# Side-chain replacements in a minibinder against an ester cyclase

The target is an ester cyclase from Actinomycetota.

Target sequence: METTEKEVVHRFYEIINAGSPERLDEICSPDLKGHAGAGTDLAELKSSLASFLAPFPDLTADVRNMVQEDDLVSVWITYTGTQQGDFAGVPASGRKVKFAAWDLLRVRDGKIAEVTQYCDLFTIMSQIGALPTAAPA

Starting binder sequence: MTYEEQFQALRRRVRATPWKKKLHKRALLVQFGMSIERMRGTDSEDEKEFLLSNFEELVDTVIELDRRR

Backbone model:
Amino acid sequence: METTEKEVVHRFYEIINAGSPERLDEICSPDLKGHAGAGTDLAELKSSLASFLAPFPDLTADVRNMVQEDDLVSVWITYTGTQQGDFAGVPASGRKVKFAAWDLLRVRDGKIAEVTQYCDLFTIMSQIGALPTAAPA
Amino acid sequence: MTYEEQFQALRRRVRATPWKKKLHKRALLVQFGMSIERMRGTDSEDEKEFLLSNFEELVDTVIELDRRR
């Protein structure tokens, strides 16, 4: 049986896969704390996700592993997407990306209260042709 | 210090930390394994620098998160 905490965290990725970061209000504490790639608060977490969803409208999270200890949930994800907009100053390339991410979430009172996110930005940039400039044609 | 030596120093720091949450330690050791395997498999100095810097920041962040409990 899945715990309440894991159920809430699964909904986090369902919202991402639906491309609807505004729906995070349904499952996140309004005073959520963010770290690393998640920004500092709920508004910045939503903006961070939107900054990926705009250039990668087909962004899809594939949850590879989810482990819980107390109120903490650790998740390993494989993301896929196609770059159809500008990302980090790089024009749309039409290229597919596949990259790893790790999220640490704390759940309290049925809501996500804290999020730390790391993703493999180097792989994204490499796959869309933004690295390195030493070998242009 | 080489990139390998710097990664191993971070791994020792993770192992030496008096963790309150086992999940924090386990997650960092998994990330170490993935990062060092990738570091060893690339000729890109920029990629090696990214992997080391990223893992060090992750270690710092997670140690701080663990202390708050």

All structures and effects on binding are computed predictions, and none has been tested by experiment.

## L23Q

Binder L23, in helix 2, rests against target V67, E69, L72 and S74 and makes a backbone hydrogen bond to E69. The L23Q variant shows greatly reduced predicted binding relative to the starting design. No reliable pose emerges, but a polar amide plausibly suits the nonpolar surfaces of target V67 and L72 poorly.

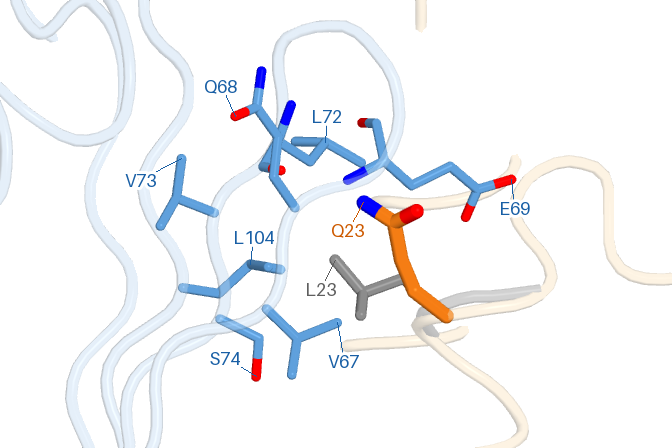
L23Q overlaid on the earlier pose, with the old side chain gray, the new one orange and target residues, including V67, E69 and L72, blue. Throughout, dashed lines are the polar contacts of just the one model drawn; the description keeps to bonds found in a majority of the models.

## T61H

In helix 3, binder T61 hydrogen-bonds to target Y118. Relative to the running best, T61H is predicted to bind worse. Histidine lies against target A36 instead, which apparently does not repay the lost bond.

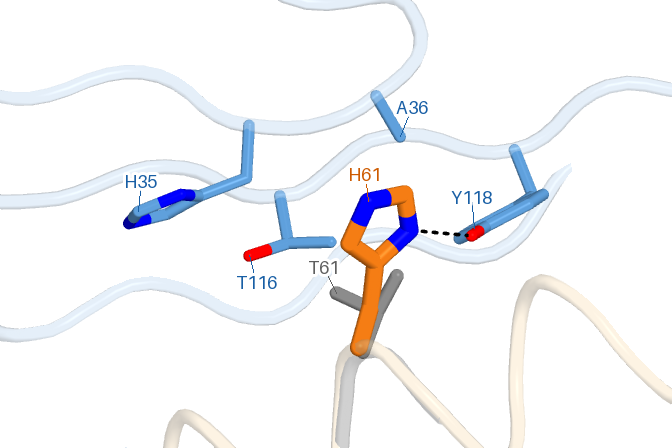
T61H with target H35, A36, T116 and Y118.

## F50R

Binder F50, also in helix 3, meets F122 on a target helix. Owing to F50R, the modeled complex weakens sharply. The candidate cannot be placed with confidence, perhaps because a charged side chain is a poor partner for the nonpolar ring.

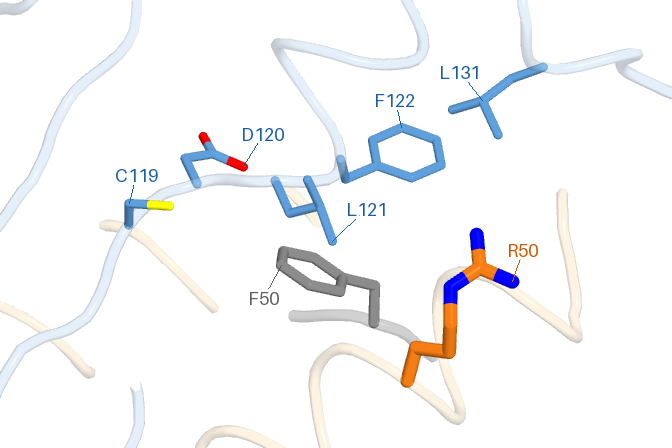
F50R with target D120, L121 and F122.

## L23F

This replacement puts an aromatic ring where binder L23 touches target V67, E69, L72 and S74. Engineered into the running best, L23F greatly loosens predicted binding. Its pose is uncertain; although hydrophobic, the ring may be too bulky for this site.

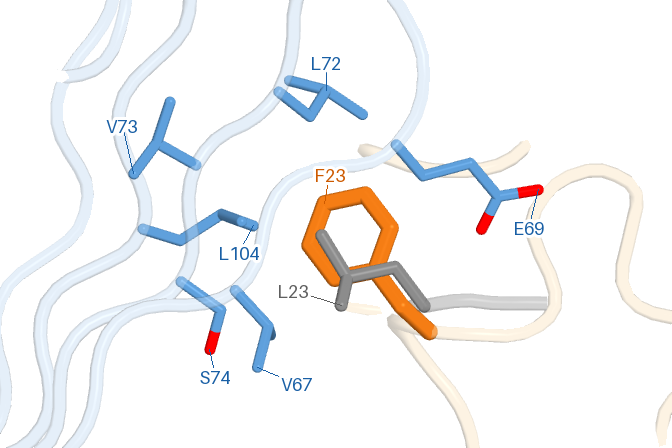
L23F with target V67, E69, L72 and S74.

## F50V

Valine replaces the binder F50 ring that lies against target F122. The F50V variant shows reduced predicted binding. Valine still reaches F122, and binder Q31 gains contact with target Y118, but the smaller side chain probably covers F122 less fully.

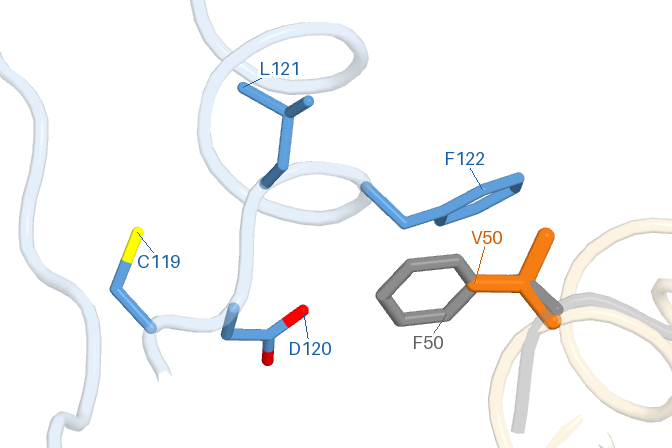
F50V with target D120, L121 and F122.

## K21N

Binder K21, in the loop before helix 2, lies along target E69 and L72 and forms a salt bridge with target D70. Relative to the running best, K21N is expected to bind far worse. No dependable pose results, plausibly because short, neutral asparagine lacks the reach and charge that suit this acidic patch.

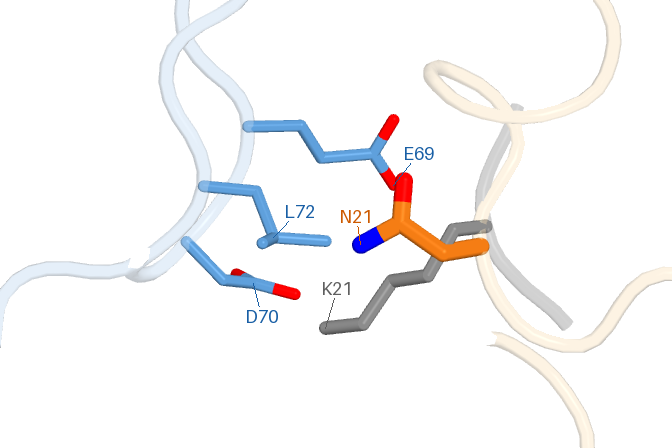
K21N with target E69, D70 and L72.

## Q31V

From helix 2, binder Q31 only grazes target W76 and W102. With Q31V, the modeled complex stays about as strong as before, and the starting design remains the running best.

Valine contacts target W102 and Y118, and binder R26 reaches target V67. However, binder R38 loses its salt bridge to target D120, and binder V62 leaves target W102, so gains and losses may cancel.

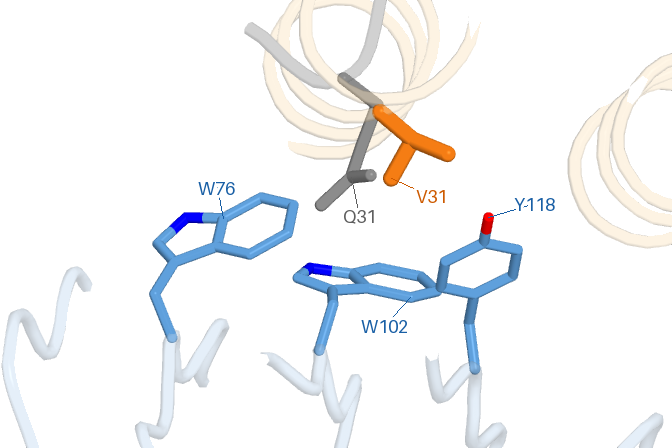
Q31V with target W76, W102 and Y118.

## L23Y

Tyrosine takes the place of binder L23 beside target V67, E69, L72 and S74. Introduced into the running best, L23Y severely loosens predicted binding. The placement is unreliable, and, as with phenylalanine, a large flat ring seems a poor fit against these strands.

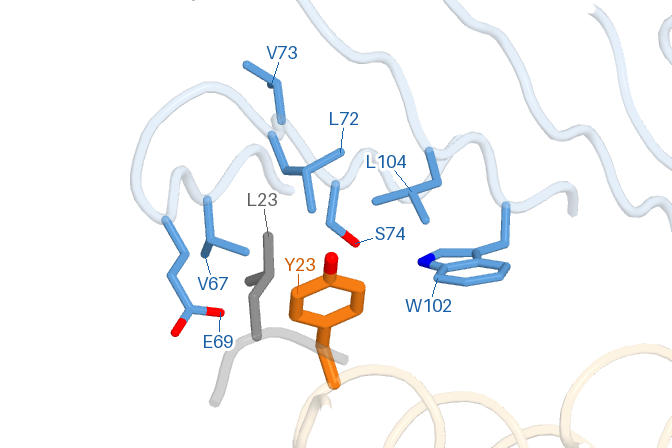
L23Y with target V67, L72, S74 and W102.

## E57D

Binder E57, in helix 3, engages target Y118 through a backbone hydrogen bond. The E57D variant shows improved predicted binding and becomes the running best.

Aspartate keeps that bond and adds further hydrogen bonding and packing with Y118, although binder L23 loses touch with target L72. The shorter side chain probably holds the same acidic group in a better position.

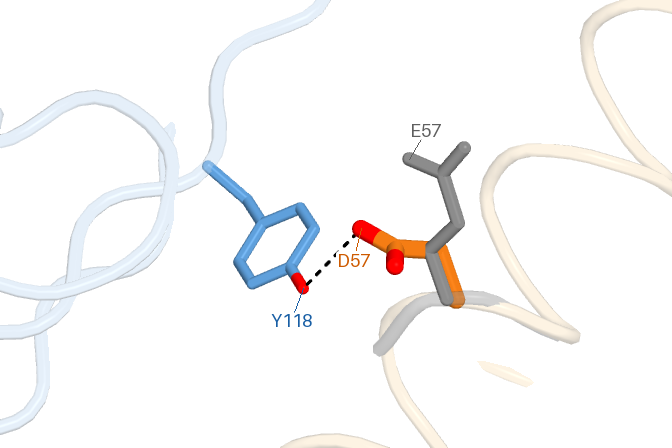
E57D with target Y118.

## K21N on the E57D background

Asparagine again replaces binder K21, the salt-bridge partner of target D70 and neighbor of target E69 and L72. Relative to the new running best, K21N is predicted to bind far worse. The pose is again unresolved, suggesting that binder D57 cannot compensate for the missing lysine.

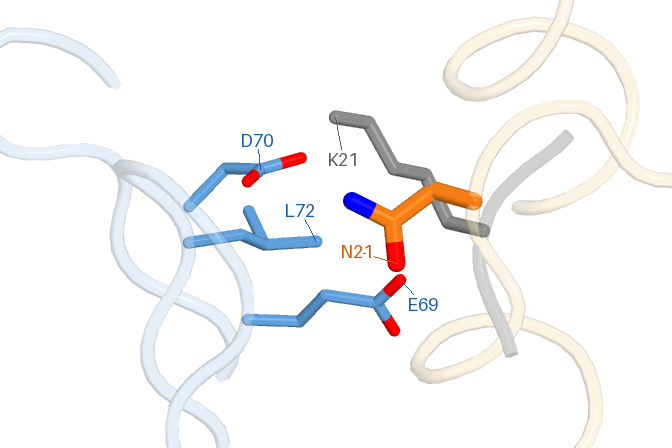
K21N in the E57D design, with target E69, D70 and L72.

## R38I

Binder R38, in helix 2, forms a salt bridge with target D120 and a hydrogen bond with target T123. Owing to R38I, the modeled complex weakens greatly.

Isoleucine merely brushes D120, and binder D57 loses a hydrogen bond to target Y118. Binder L23 and A27 gain contact with target L72 and W76, respectively, but the lost polar interactions appear to matter more.

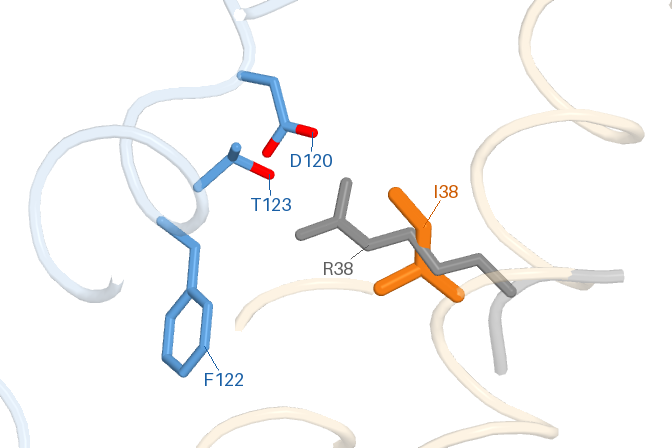
R38I with target D120, F122 and T123.

## L23I

Binder L23 now touches target V67, Q68, E69 and S74, with its backbone hydrogen bond to E69 intact. Engineered into the running best, L23I greatly tightens predicted binding, and E57D/L23I is carried forward.

Isoleucine retains these contacts and adds target L72 and V73. Since the two side chains are isomers, shape is the likely explanation: branching nearer the backbone seems to fit the strand surface more closely.

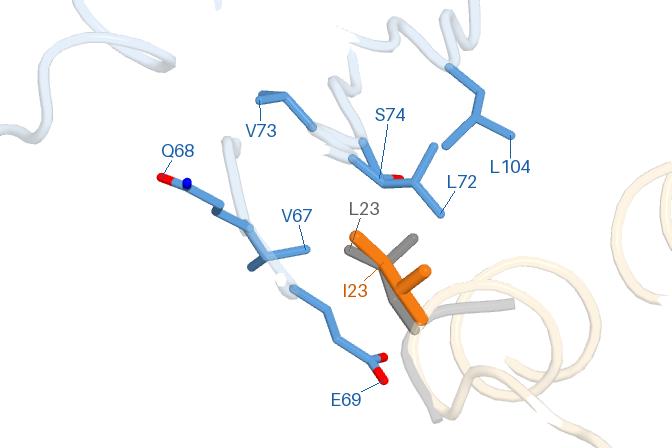
L23I with target V67, Q68, E69, L72, V73 and S74.

## D46A

Binder D46, in helix 3, makes only glancing contact with target F122 and A135. The D46A variant shows essentially unchanged predicted binding and is not retained. Alanine just skims F122, suggesting that the carboxylate contributes little.

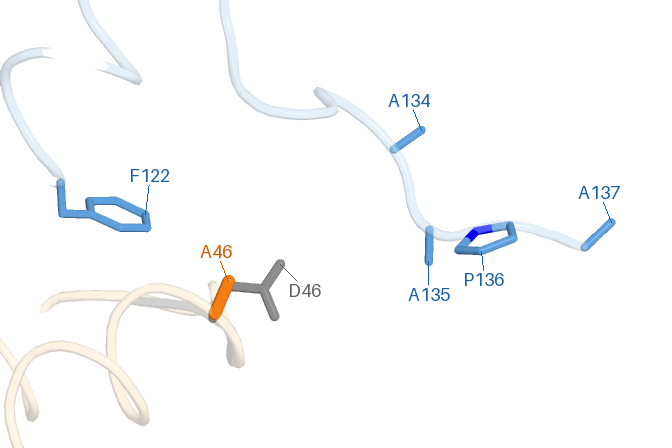
D46A with target F122 and A135.

## K20I

The binder loop residue K20 scarcely reaches target E69. Relative to the running best, K20I is expected to bind far worse. No trustworthy pose is obtained, and the slight original contact does not explain so large a loss.

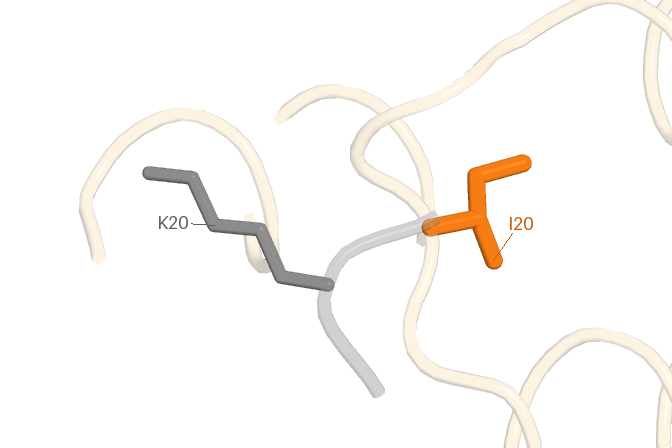
K20I overlaid on the earlier pose, with no target residue near enough to draw.

## K22N

Binder K22, in helix 2, makes a backbone hydrogen bond to target E69. With K22N, the modeled complex holds about as well as before, and lysine stays. Asparagine keeps the bond, consistent with an interaction that depends little on the side chain.

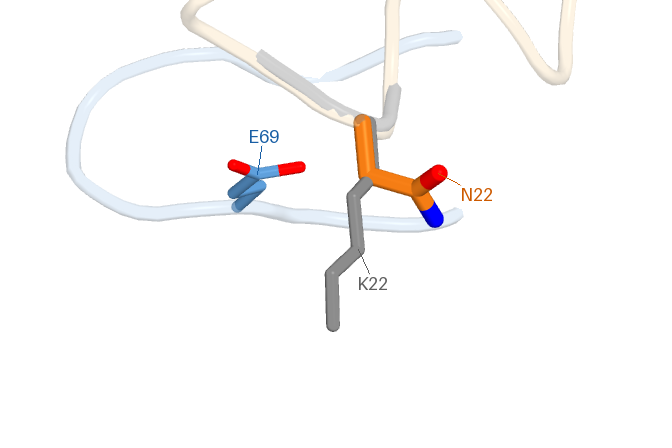
K22N with target E69.

## D46E

This candidate lengthens binder D46, which sits at the fringe of target F122 and A135. Built into the running best, D46E roughly preserves predicted binding and is not adopted. Glutamate settles against F122, but the added contact seems to bring little benefit.

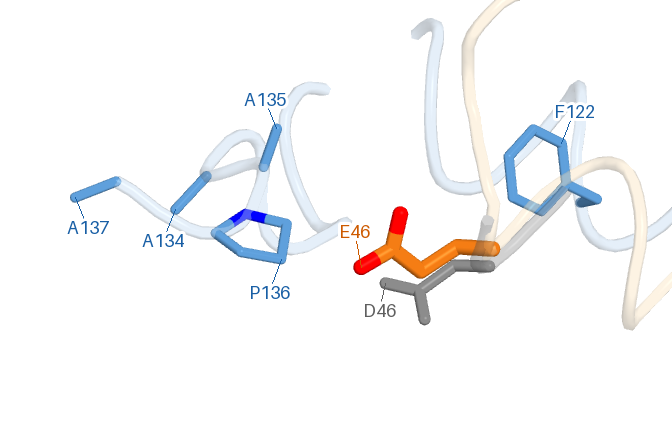
D46E with target F122 and A135.

## R26K

In the running best, R26 of binder helix 2 leans on target V67. The R26K variant shows about the same predicted binding, so arginine remains. Lysine makes no persistent target contact, which implies that this interaction is dispensable.

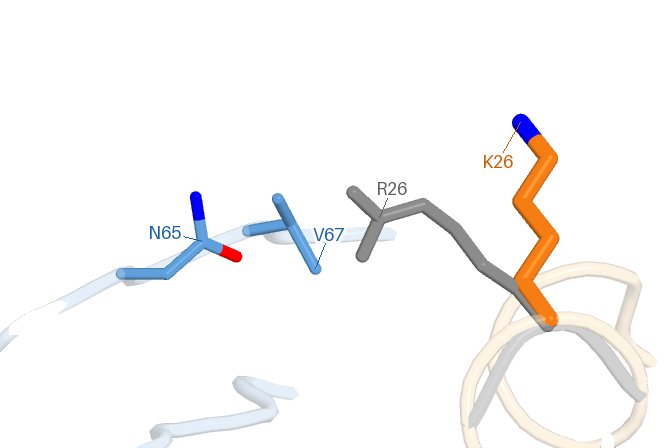
R26K with target N65 and V67.

## I23K

Binder I23 nestles among target V67, Q68, E69, L72, V73 and S74, with a backbone hydrogen bond to E69. Relative to the running best, I23K is predicted to bind far worse. The candidate has no well-defined pose. Despite the acidic E69 nearby, a flexible, charged chain probably cannot reproduce the compact nonpolar packing.

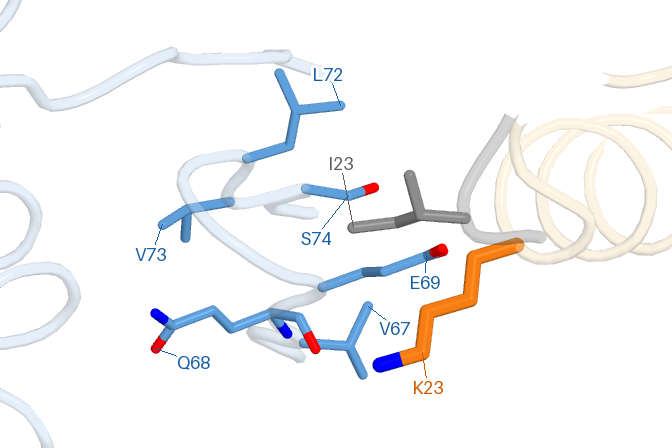
I23K with target V67, E69, L72 and V73.

## L58M

Binder L58, in helix 3, sits against target W102 and Y118. Owing to L58M, the modeled complex strengthens, and the replacement is kept.

Methionine retains both partners. Elsewhere, binder H24 gains target L104, binder A27 gains target W76, and binder Q31 shifts from target W76 to W102. The flexible side chain may adapt to the aromatic rings and let helix 2 seat more closely.

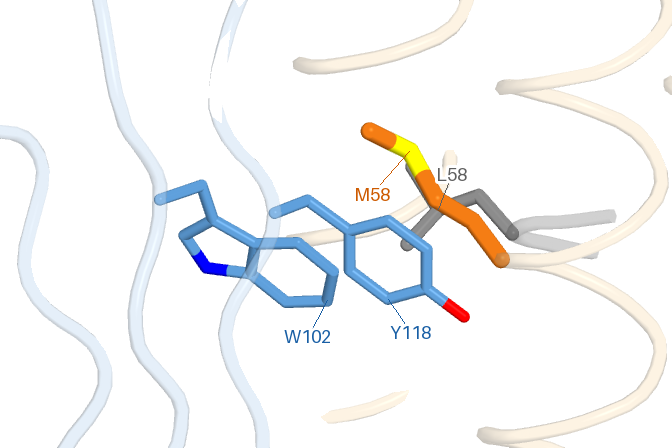
L58M with target W102 and Y118.

## L23I/E57D/L58M and what the target favors

The best design overall carries L23I/E57D/L58M. It has a confidently modeled interface and is predicted to bind far better than the starting design.

Final binder sequence: MTYEEQFQALRRRVRATPWKKKIHKRALLVQFGMSIERMRGTDSEDEKEFLLSNFEDMVDTVIELDRRR

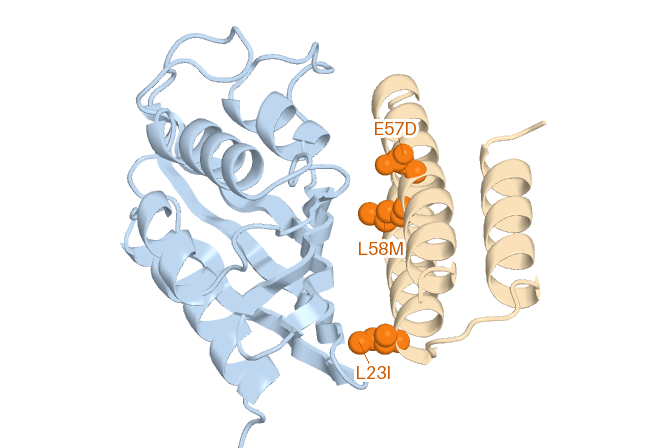
The final complex, with the target pale blue, the binder pale orange and the L23I/E57D/L58M side chains as orange spheres.

The predictions favor nonpolar side chains matched in shape to each target surface. Binder position 23, facing the target strands around V67 and L72, does best with isoleucine, followed by leucine; the aromatic, polar and charged alternatives tried all fare far worse. Methionine is preferred to leucine at binder position 58, against target W102 and Y118, and phenylalanine to valine or arginine at position 50, against target F122.

Among polar contacts, the predictions favor positive binder residues opposite the target's loop aspartates, K21 for target D70 and R38 for target D120. Target Y118 is best served by short hydrogen-bonding partners, binder D57 and T61.

The replacements tried at binder positions 22, 26, 31 and 46 make little predicted difference. The models argue against removing the salt bridges at binder positions 21 and 38, placing histidine at 61, or exchanging K20 for isoleucine, a reminder that sparse contact does not guarantee a position is free to change.